The binder, an antibody Fv, covered a patch of the acyl-coenzyme A thioesterase THEM4, from candidate phyla bacteria, where neighbouring strands and a connecting turn lie beside a helix. All structures and outcomes described here are model predictions and have not been tested experimentally.

Target sequence: MCFCCGPRNPVGLKLTFETLPDGRMRTYWTPRPEHQGFKEIVHGGLVATLMDEVMIRLLHALGIRAVTAELSTRFLRPLRTGKRYRFESRLLEDKGRVVTAEAEGFDEESGERVARGSAKCVRVRGPSAS

Starting design: VH: DVKLVESGGGLVKLGGSLKLSCAASGFTLNKYYMSWVRQTPEKRLELVAVIYDRDDRTYYPDTVKGRFTISRDNAQNTLYLQMSSLKSEDTALYYCARIDTRLGGAFDYWGQGTTLTVSS VL: DVVMTQTPLSLPVSLGDQASISCRSSQSFLASYGGGFLHWYLQKPGQSPKLLIYKASNRFSGVPDRFSGSGSGTDFTLKISRVEAEDLGVYFCSQSLFKSPTFGGGTKLEIK

Here is the predicted structure of the unmutated complex.
Amino acid sequence: MCFCCGPRNPVGLKLTFETLPDGRMRTYWTPRPEHQGFKEIVHGGLVATLMDEVMIRLLHALGIRAVTAELSTRFLRPLRTGKRYRFESRLLEDKGRVVTAEAEGFDEESGERVARGSAKCVRVRGPSAS
Amino acid sequence: DVKLVESGGGLVKLGGSLKLSCAASGFTLNKYYMSWVRQTPEKRLELVAVIYDRDDRTYYPDTVKGRFTISRDNAQNTLYLQMSSLKSEDTALYYCARIDTRLGGAFDYWGQGTTLTVSS
Amino acid sequence: DVVMTQTPLSLPVSLGDQASISCRSSQSFLASYGGGFLHWYLQKPGQSPKLLIYKASNRFSGVPDRFSGSGSGTDFTLKISRVEAEDLGVYFCSQSLFKSPTFGGGTKLEIK
């Protein structure tokens, strides 16, 4: 029932993720009308959610169990409902307890960058799967 | 159907230059990571260049960095490898290969290859 | 660079035999993904390599179910349950997680 990727969450984004050969993570998102903050403009908090998720998913795929301590998002262009967007992340630095990542969002059709951001994440010691 | 056809291989002297081409059909070239992979006479496979999907960022291993340039022409749906300062260890069969990120970055389609021979 | 080590280098078989080929990664980074970046290719005589197994255990389109892949962490295995003449050739493993995908040295499957 995860909001971002849970296939059974009826209000979820149902994101799927691709790892890239250069050690990056990618997801695609086509915002629906219920994701707007202004008429036809995607809510900025949901854009930040996409940025955070694509960075955290990258860390997990690399075996880094961490939580976001700081998230920075710069909105370069408004996102529109009904348009397809591509979000990509990469690892910046792994200092052990603190891990940093970057992300960018793009309009898939035009190729224009619509958002960029970074996160400071803190490694956590979670229970094992057992 | 996905098809990749390499051309432009041949015999070149040490220090020479050669440009390889790869004609792609059945898909839009800039929607995929594309690569050149070579097979040495000892039959070992080595990546020599990657060009990113959507944009023109590239990657080269140190063995060819500064000597090889991957590029593409989206209007002709064609991938290129410009090689210069060729060495005897560059002798190989050169493949154009597509990288599919949905398959974990596997090389899902390969051309038939074109042979480069570097002679003294 | 991540080194991929295949064993054996040559595997003579009779038709109908089971065959097993090993691939070992020099880095354990693949343990977090359960092999999600390890792939297998078959190069038949006179042909280019063709994708066989992706993400350690998934058969590519058109690959017979007698091929199976398994493993995680640093150790991966390709199995052929009943070798047929069309299976002969050189098998390569590769990893794709880091910027420079690397290949194993190959295993030649050949008739005794």

Antibody residues are labelled HC (heavy chain) or LC (light chain) and numbered sequentially along each chain; unlabelled residues belong to the target. Initially, the HC lay over Glu18 to Arg26, while the LC reached Thr19, Pro21 and the helix at Ala61. Each round was made on the current lead, at first the starting design, and compared with it.

## Round 1: HC 53 and LC 37

HC D53S/LC F37I replaced an aspartate salt-bridged to Arg26 and a ring resting on Thr19. The variant badly underperformed in silico and was dropped. It could not be placed reliably on the target, perhaps for want of either contact.

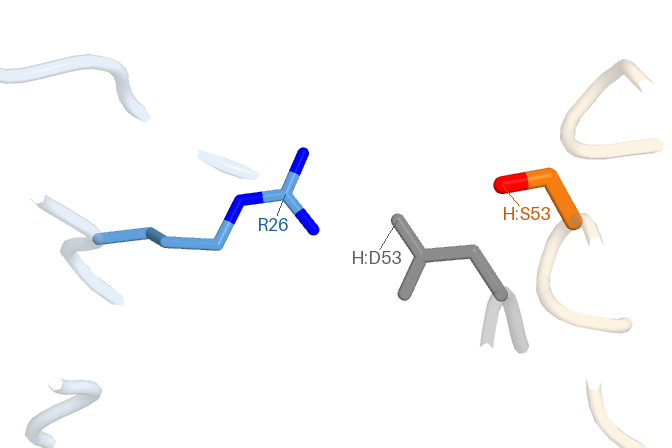
HC D53S beside Arg26, with the old side chain gray, the new one orange and target residues blue. Throughout, dashed lines are the polar contacts of just the one model drawn; the text follows the consensus of the predictions, so the two can differ.

## Round 2: HC 101 and LC 97

In HC T101L/LC L97W, the original threonine hydrogen-bonded to Glu18 and touched Leu20; the leucine grazed Leu20, Pro21, Gly23 and Leu62. Computed binding fell steeply, leaving the lead unchanged. No dependable pose emerged. Leucine lacks threonine's hydroxyl, and tryptophan may have been too bulky.

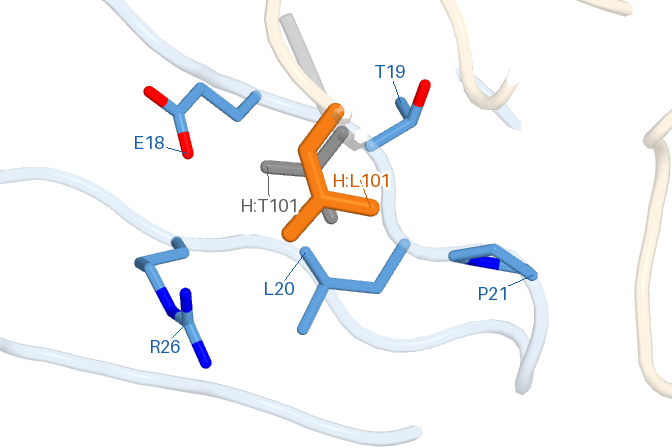
HC T101L near Glu18, Leu20 and Arg26.

## Round 3: HC 101 and LC 33

HC T101R/LC Y33V changed the same threonine and a tyrosine lying against Ala61. This pair also underperformed heavily in silico and was discarded, its placement uncertain. Arginine could in principle pair with Glu18, but its length may not suit the site, and valine offers less surface to the helix.

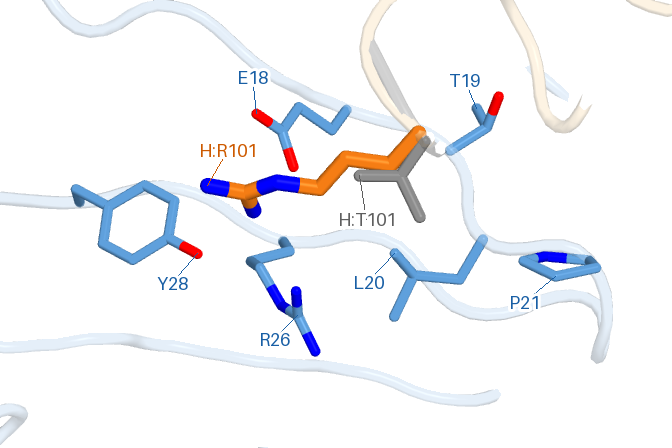
HC T101R, overlaid on the earlier pose, near Glu18, Leu20 and Arg26.

## Round 4: HC 33 and LC 29

HC Y33F/LC F29Y came next. HC Tyr33 had covered Leu20 and Pro21 and hydrogen-bonded to Asp22 and Arg24, whereas LC Phe29 made no lasting contact. Computed binding went up, and the variant became the current lead. HC Phe33 retained only Pro21, and LC Tyr29 stayed clear of the target. The contacts do not explain the gain, though the lost hydrogen bonds appeared dispensable.

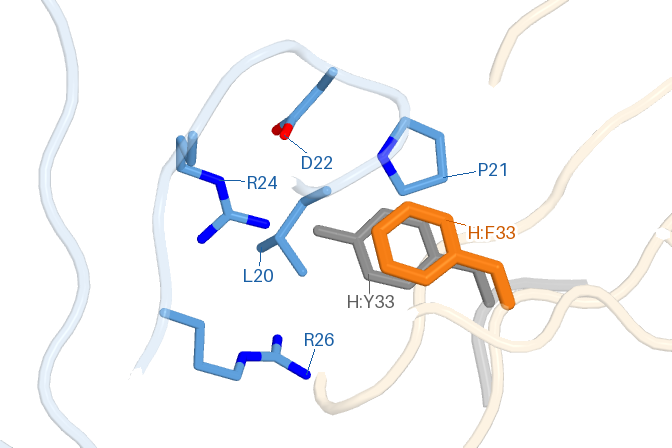
HC Y33F near Leu20, Pro21, Asp22 and Arg24.

## Round 5: HC 33 and LC 98

HC F33V/LC F98I removed two rings, the first seated on Pro21, the second skimming Pro21 and Asp22. The result underperformed the current lead by far in silico and was set aside. No reliable pose was found; branched aliphatic side chains may cover proline less well than flat rings.

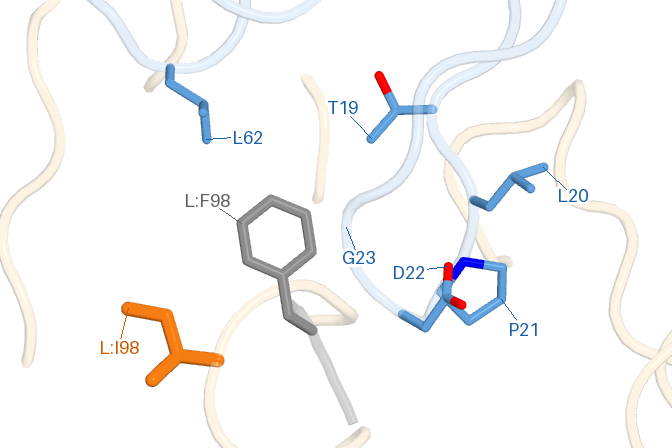
LC F98I, overlaid on the earlier pose, near Pro21, Asp22 and Leu62.

## Round 6: LC 30 and LC 31

LC L30Y/A31L enlarged two residues that had no persistent target contact. Computed binding was essentially unchanged, so neither was kept. LC Tyr30 only brushed His60, Ala61 and Gly63, and LC Leu31 engaged nothing, suggesting that both were peripheral.

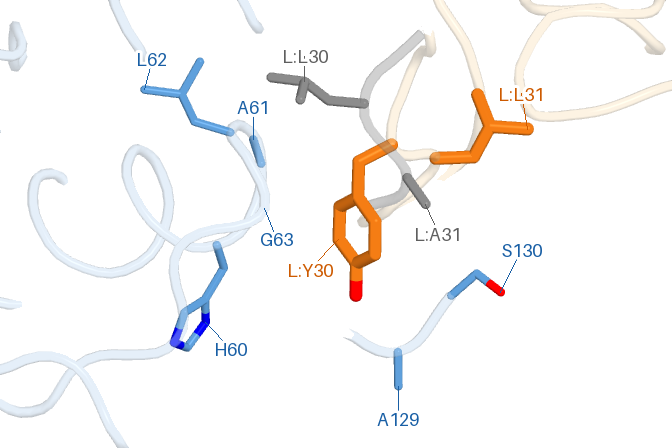
LC L30Y/A31L near His60, Ala61 and Gly63.

## Round 7: HC 33 and LC 30

HC F33G/LC L30S altered the ring on Pro21 and a leucine lying off the interface. A large fall in computed binding ruled the pair out. The pose became uncertain, plausibly because glycine left Pro21 uncovered.

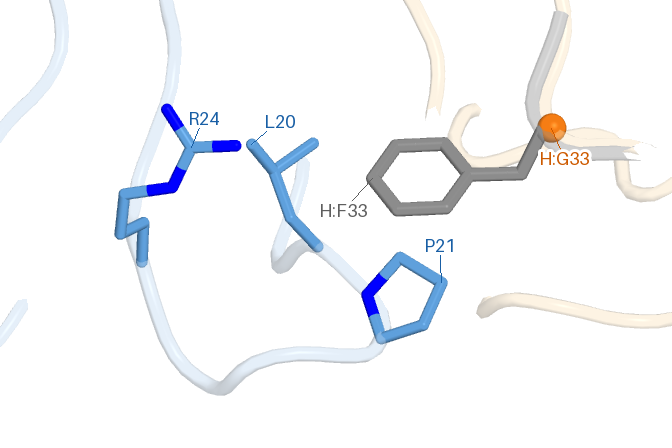
HC F33G, overlaid on the earlier pose, near Leu20, Pro21 and Arg24.

## Round 8: HC 54 and HC 101

HC R54K/T101F replaced the threonine bonded to Glu18 and an arginine that, despite the nearby positive Arg26 and Arg86, hydrogen-bonded to Tyr28 and paired with Glu108. The variant underperformed severely in silico and was rejected. It lacked a trustworthy pose. Lysine keeps the charge but may not bridge both partners, and phenylalanine has no hydroxyl for Glu18.

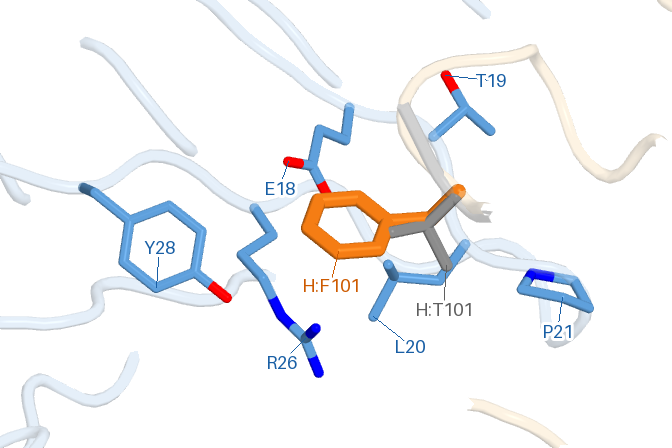
HC T101F, overlaid on the earlier pose, near Glu18, Leu20 and Arg26.

## Round 9: HC 105 and LC 96

Neither residue changed in HC G105S/LC S96A had been in steady contact with the target. The variant outperformed the current lead in silico and succeeded it. HC Ser105 hydrogen-bonded to the Thr19 backbone and met Pro21, while LC Ala96 lightly touched Leu20 and Pro21. HC Phe33 regained Leu20 and HC Ile99 regained Pro21, so the pair probably tightened the fit around the turn.

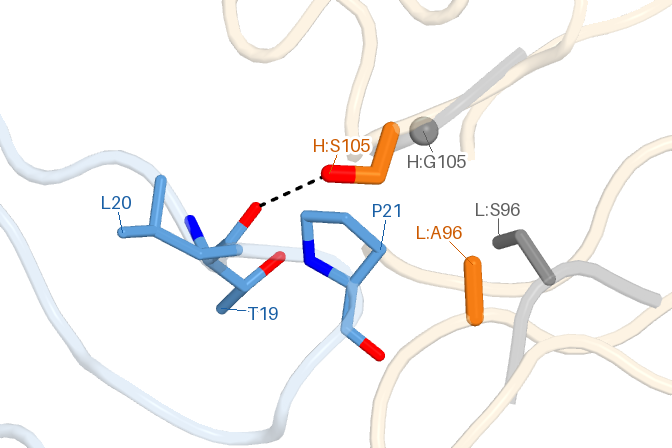
HC G105S/LC S96A around Thr19, Leu20 and Pro21.

## Round 10: HC 101 and LC 32

HC T101I/LC S32G changed the threonine at Glu18 and a serine just reaching Arg57. Computed binding dropped sharply, and the current lead stood. HC Ile101 contacted Glu18, Leu20 and Arg26 without the hydrogen bond, and LC Gly32 lost touch. Extra nonpolar contact apparently could not replace the hydroxyl, although the glycine may have contributed.

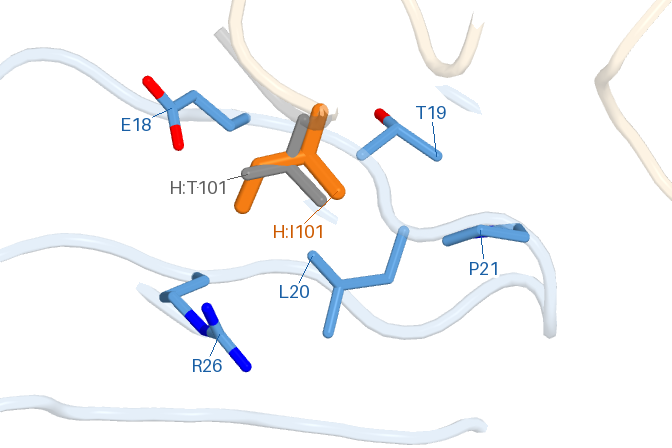
HC T101I against Glu18, Leu20 and Arg26.

## Round 11: LC 32 and LC 97

LC S32K/L97F replaced that serine near Arg57 and a leucine that now lay against Thr19. Computed binding rose, making this the current lead. LC Phe97 spanned Thr19, Gly23, Leu58, Ala61 and Leu62 and formed a backbone hydrogen bond with Gly23; LC Tyr33 gained Arg57. Since LC Lys32 made no stable contact, the likelier cause was the ring filling the nonpolar space between turn and helix.

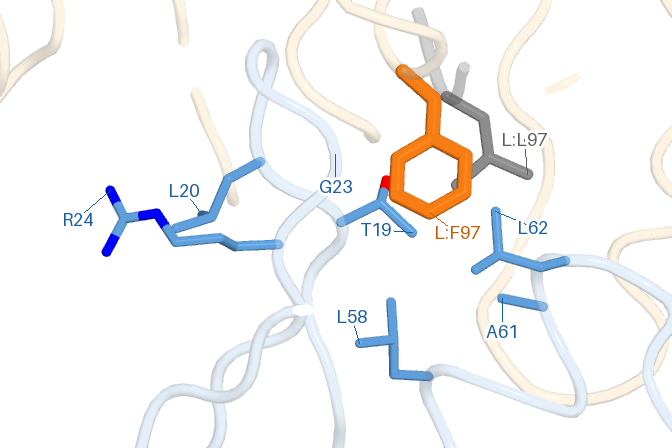
LC L97F among Thr19, Gly23, Leu58, Ala61 and Leu62.

## Round 12: LC 29 and LC 99

LC Y29K/K99H exchanged a tyrosine that had settled against Leu62 and a lysine at the edge of Pro21 and Asp22. In silico, the variant underperformed by a wide margin and was not retained. LC His99 remained marginal, LC Lys29 lost Leu62, and the pose shifted. A charged side chain was probably a poor partner for that leucine.

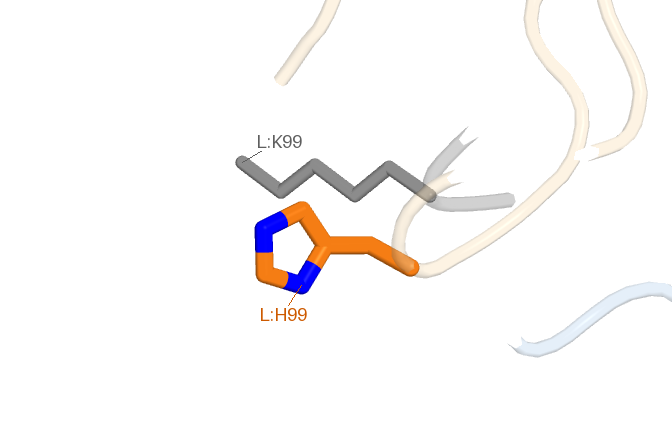
LC K99H, with no target residue close enough to be drawn.

## Round 13: HC 101 and LC 29

HC T101N/LC Y29D altered the partners of Glu18 and Leu62 together. Computed binding went down greatly, and both were abandoned. HC Asn101, although polar, touched Glu18 and Leu20 without hydrogen bonding, and LC Asp29 left Leu62. The pose moved and LC Phe97 lost its bond to Gly23. Either substitution could have been responsible.

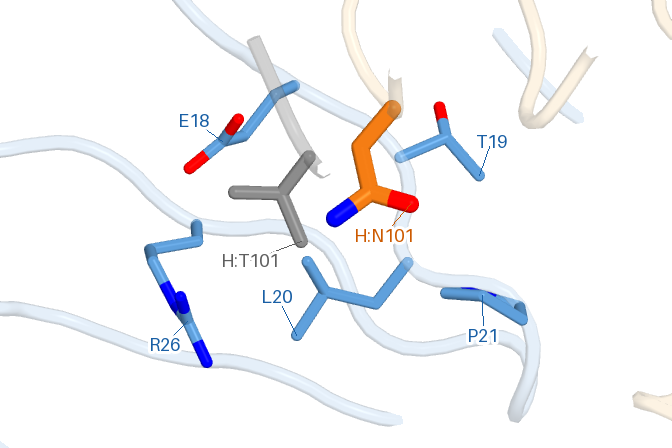
HC T101N near Glu18 and Leu20.

## Round 14: HC 105 and LC 97

HC S105G/LC F97L reverted the serine bonded to Thr19 and the ring between turn and helix. The reversion strongly underperformed in silico, so the current lead kept both. HC Gly105 made no lasting contact and LC Leu97 scarcely reached Thr19. This supported the joint value of the two residues without separating their contributions.

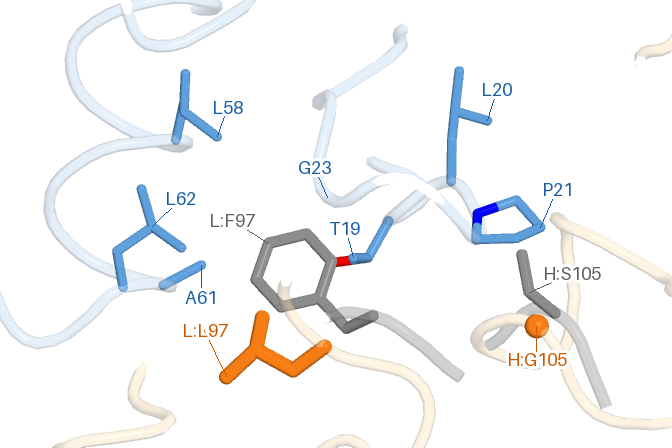
HC S105G/LC F97L near Thr19, Pro21, Gly23 and Leu62.

## Round 15: HC 33 and HC 105

HC F33M/S105N replaced the ring over Leu20 and Pro21 and the serine at Thr19. A steep decline in computed binding left the lead in place. HC Asn105 preserved serine's contacts, but HC Met33 lost Leu20, and the pose shifted, taking HC Ile99 off Pro21. A flexible methionine or a larger amide may have disturbed the close fit.

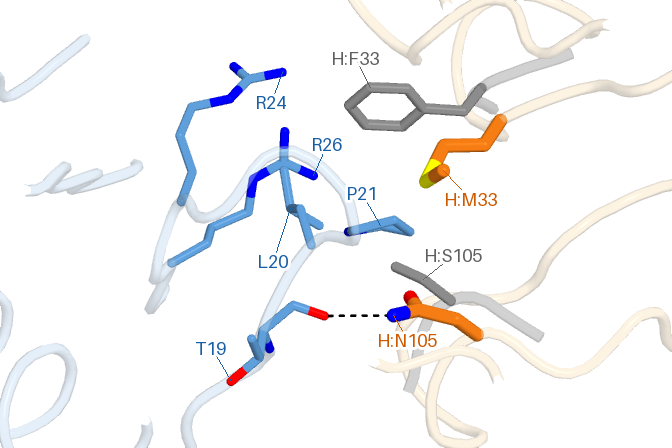
HC F33M/S105N around Thr19, Leu20 and Pro21.

## Round 16: HC 53 and LC 96

HC D53S/LC A96V changed the aspartate paired with Arg26 and the alanine bordering Leu20 and Pro21. The variant markedly underperformed in silico and went no further. LC Val96 pressed against Pro21, but the salt bridge vanished, HC Arg54 lost Tyr28, and HC Phe33 lost Leu20. The missing charge, crowding by valine, or both may account for this.

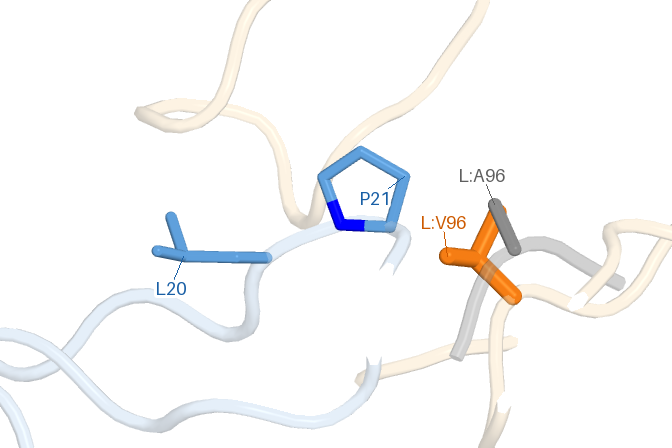
LC A96V beside Leu20 and Pro21.

## Round 17: HC 53 and LC 34

HC D53N/LC G34R replaced the same aspartate and a glycine close to Phe17, Thr19 and Met25. Computed binding fell far below that of the current lead, which was retained. No credible pose was obtained. Asparagine cannot form the salt bridge, and arginine may not fit where glycine sat.

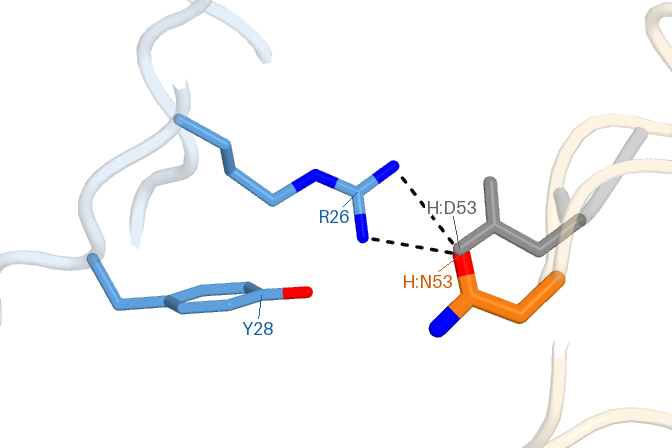
HC D53N near Arg26 and Tyr28.

## What the predictions favored

The best design came from round 11. It carried HC Y33F/G105S and LC F29Y/S32K/S96A/L97F and, with a confidently modelled interface, far outperformed the start in silico.

Final design: VH: DVKLVESGGGLVKLGGSLKLSCAASGFTLNKYFMSWVRQTPEKRLELVAVIYDRDDRTYYPDTVKGRFTISRDNAQNTLYLQMSSLKSEDTALYYCARIDTRLGSAFDYWGQGTTLTVSS VL: DVVMTQTPLSLPVSLGDQASISCRSSQSYLAKYGGGFLHWYLQKPGQSPKLLIYKASNRFSGVPDRFSGSGSGTDFTLKISRVEAEDLGVYFCSQAFFKSPTFGGGTKLEIK

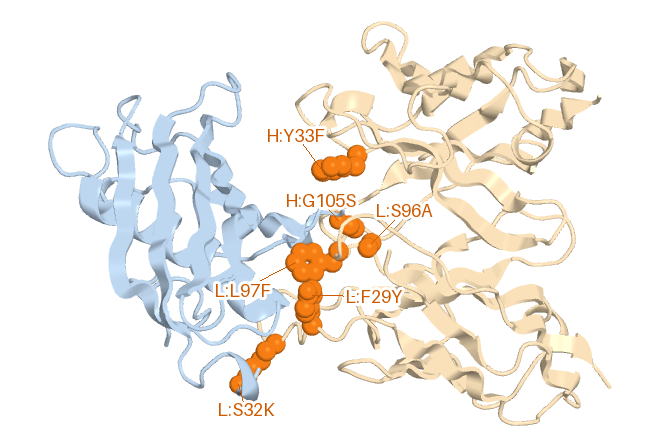
The final complex, with the target pale blue, the binder pale orange and side chains differing from the start as orange spheres.

Because substitutions came in pairs, individual preferences remain inferences. The predictions favored a snug enclosure of Leu20 and Pro21, with phenylalanine at HC 33, isoleucine at HC 99 and small residues at HC 105 and LC 96. Toward the helix they favored aromatic rings: LC Phe97 between Gly23 and Leu62, LC Tyr29 and LC Phe98 on Leu62, and LC Tyr33 along Arg57 and His60.

The favored polar contacts joined HC Thr101 to Glu18, HC Ser105 to the Thr19 backbone, HC Tyr52 to Asp22, HC Asp53 to Arg26, and HC Arg54 to Tyr28 and Glu108. Added bulk at LC 30 and LC 31 brought no computed benefit. The predictions argued against replacing HC Thr101, neutralizing HC Asp53, removing the ring at HC 33, or putting a charge at LC 29.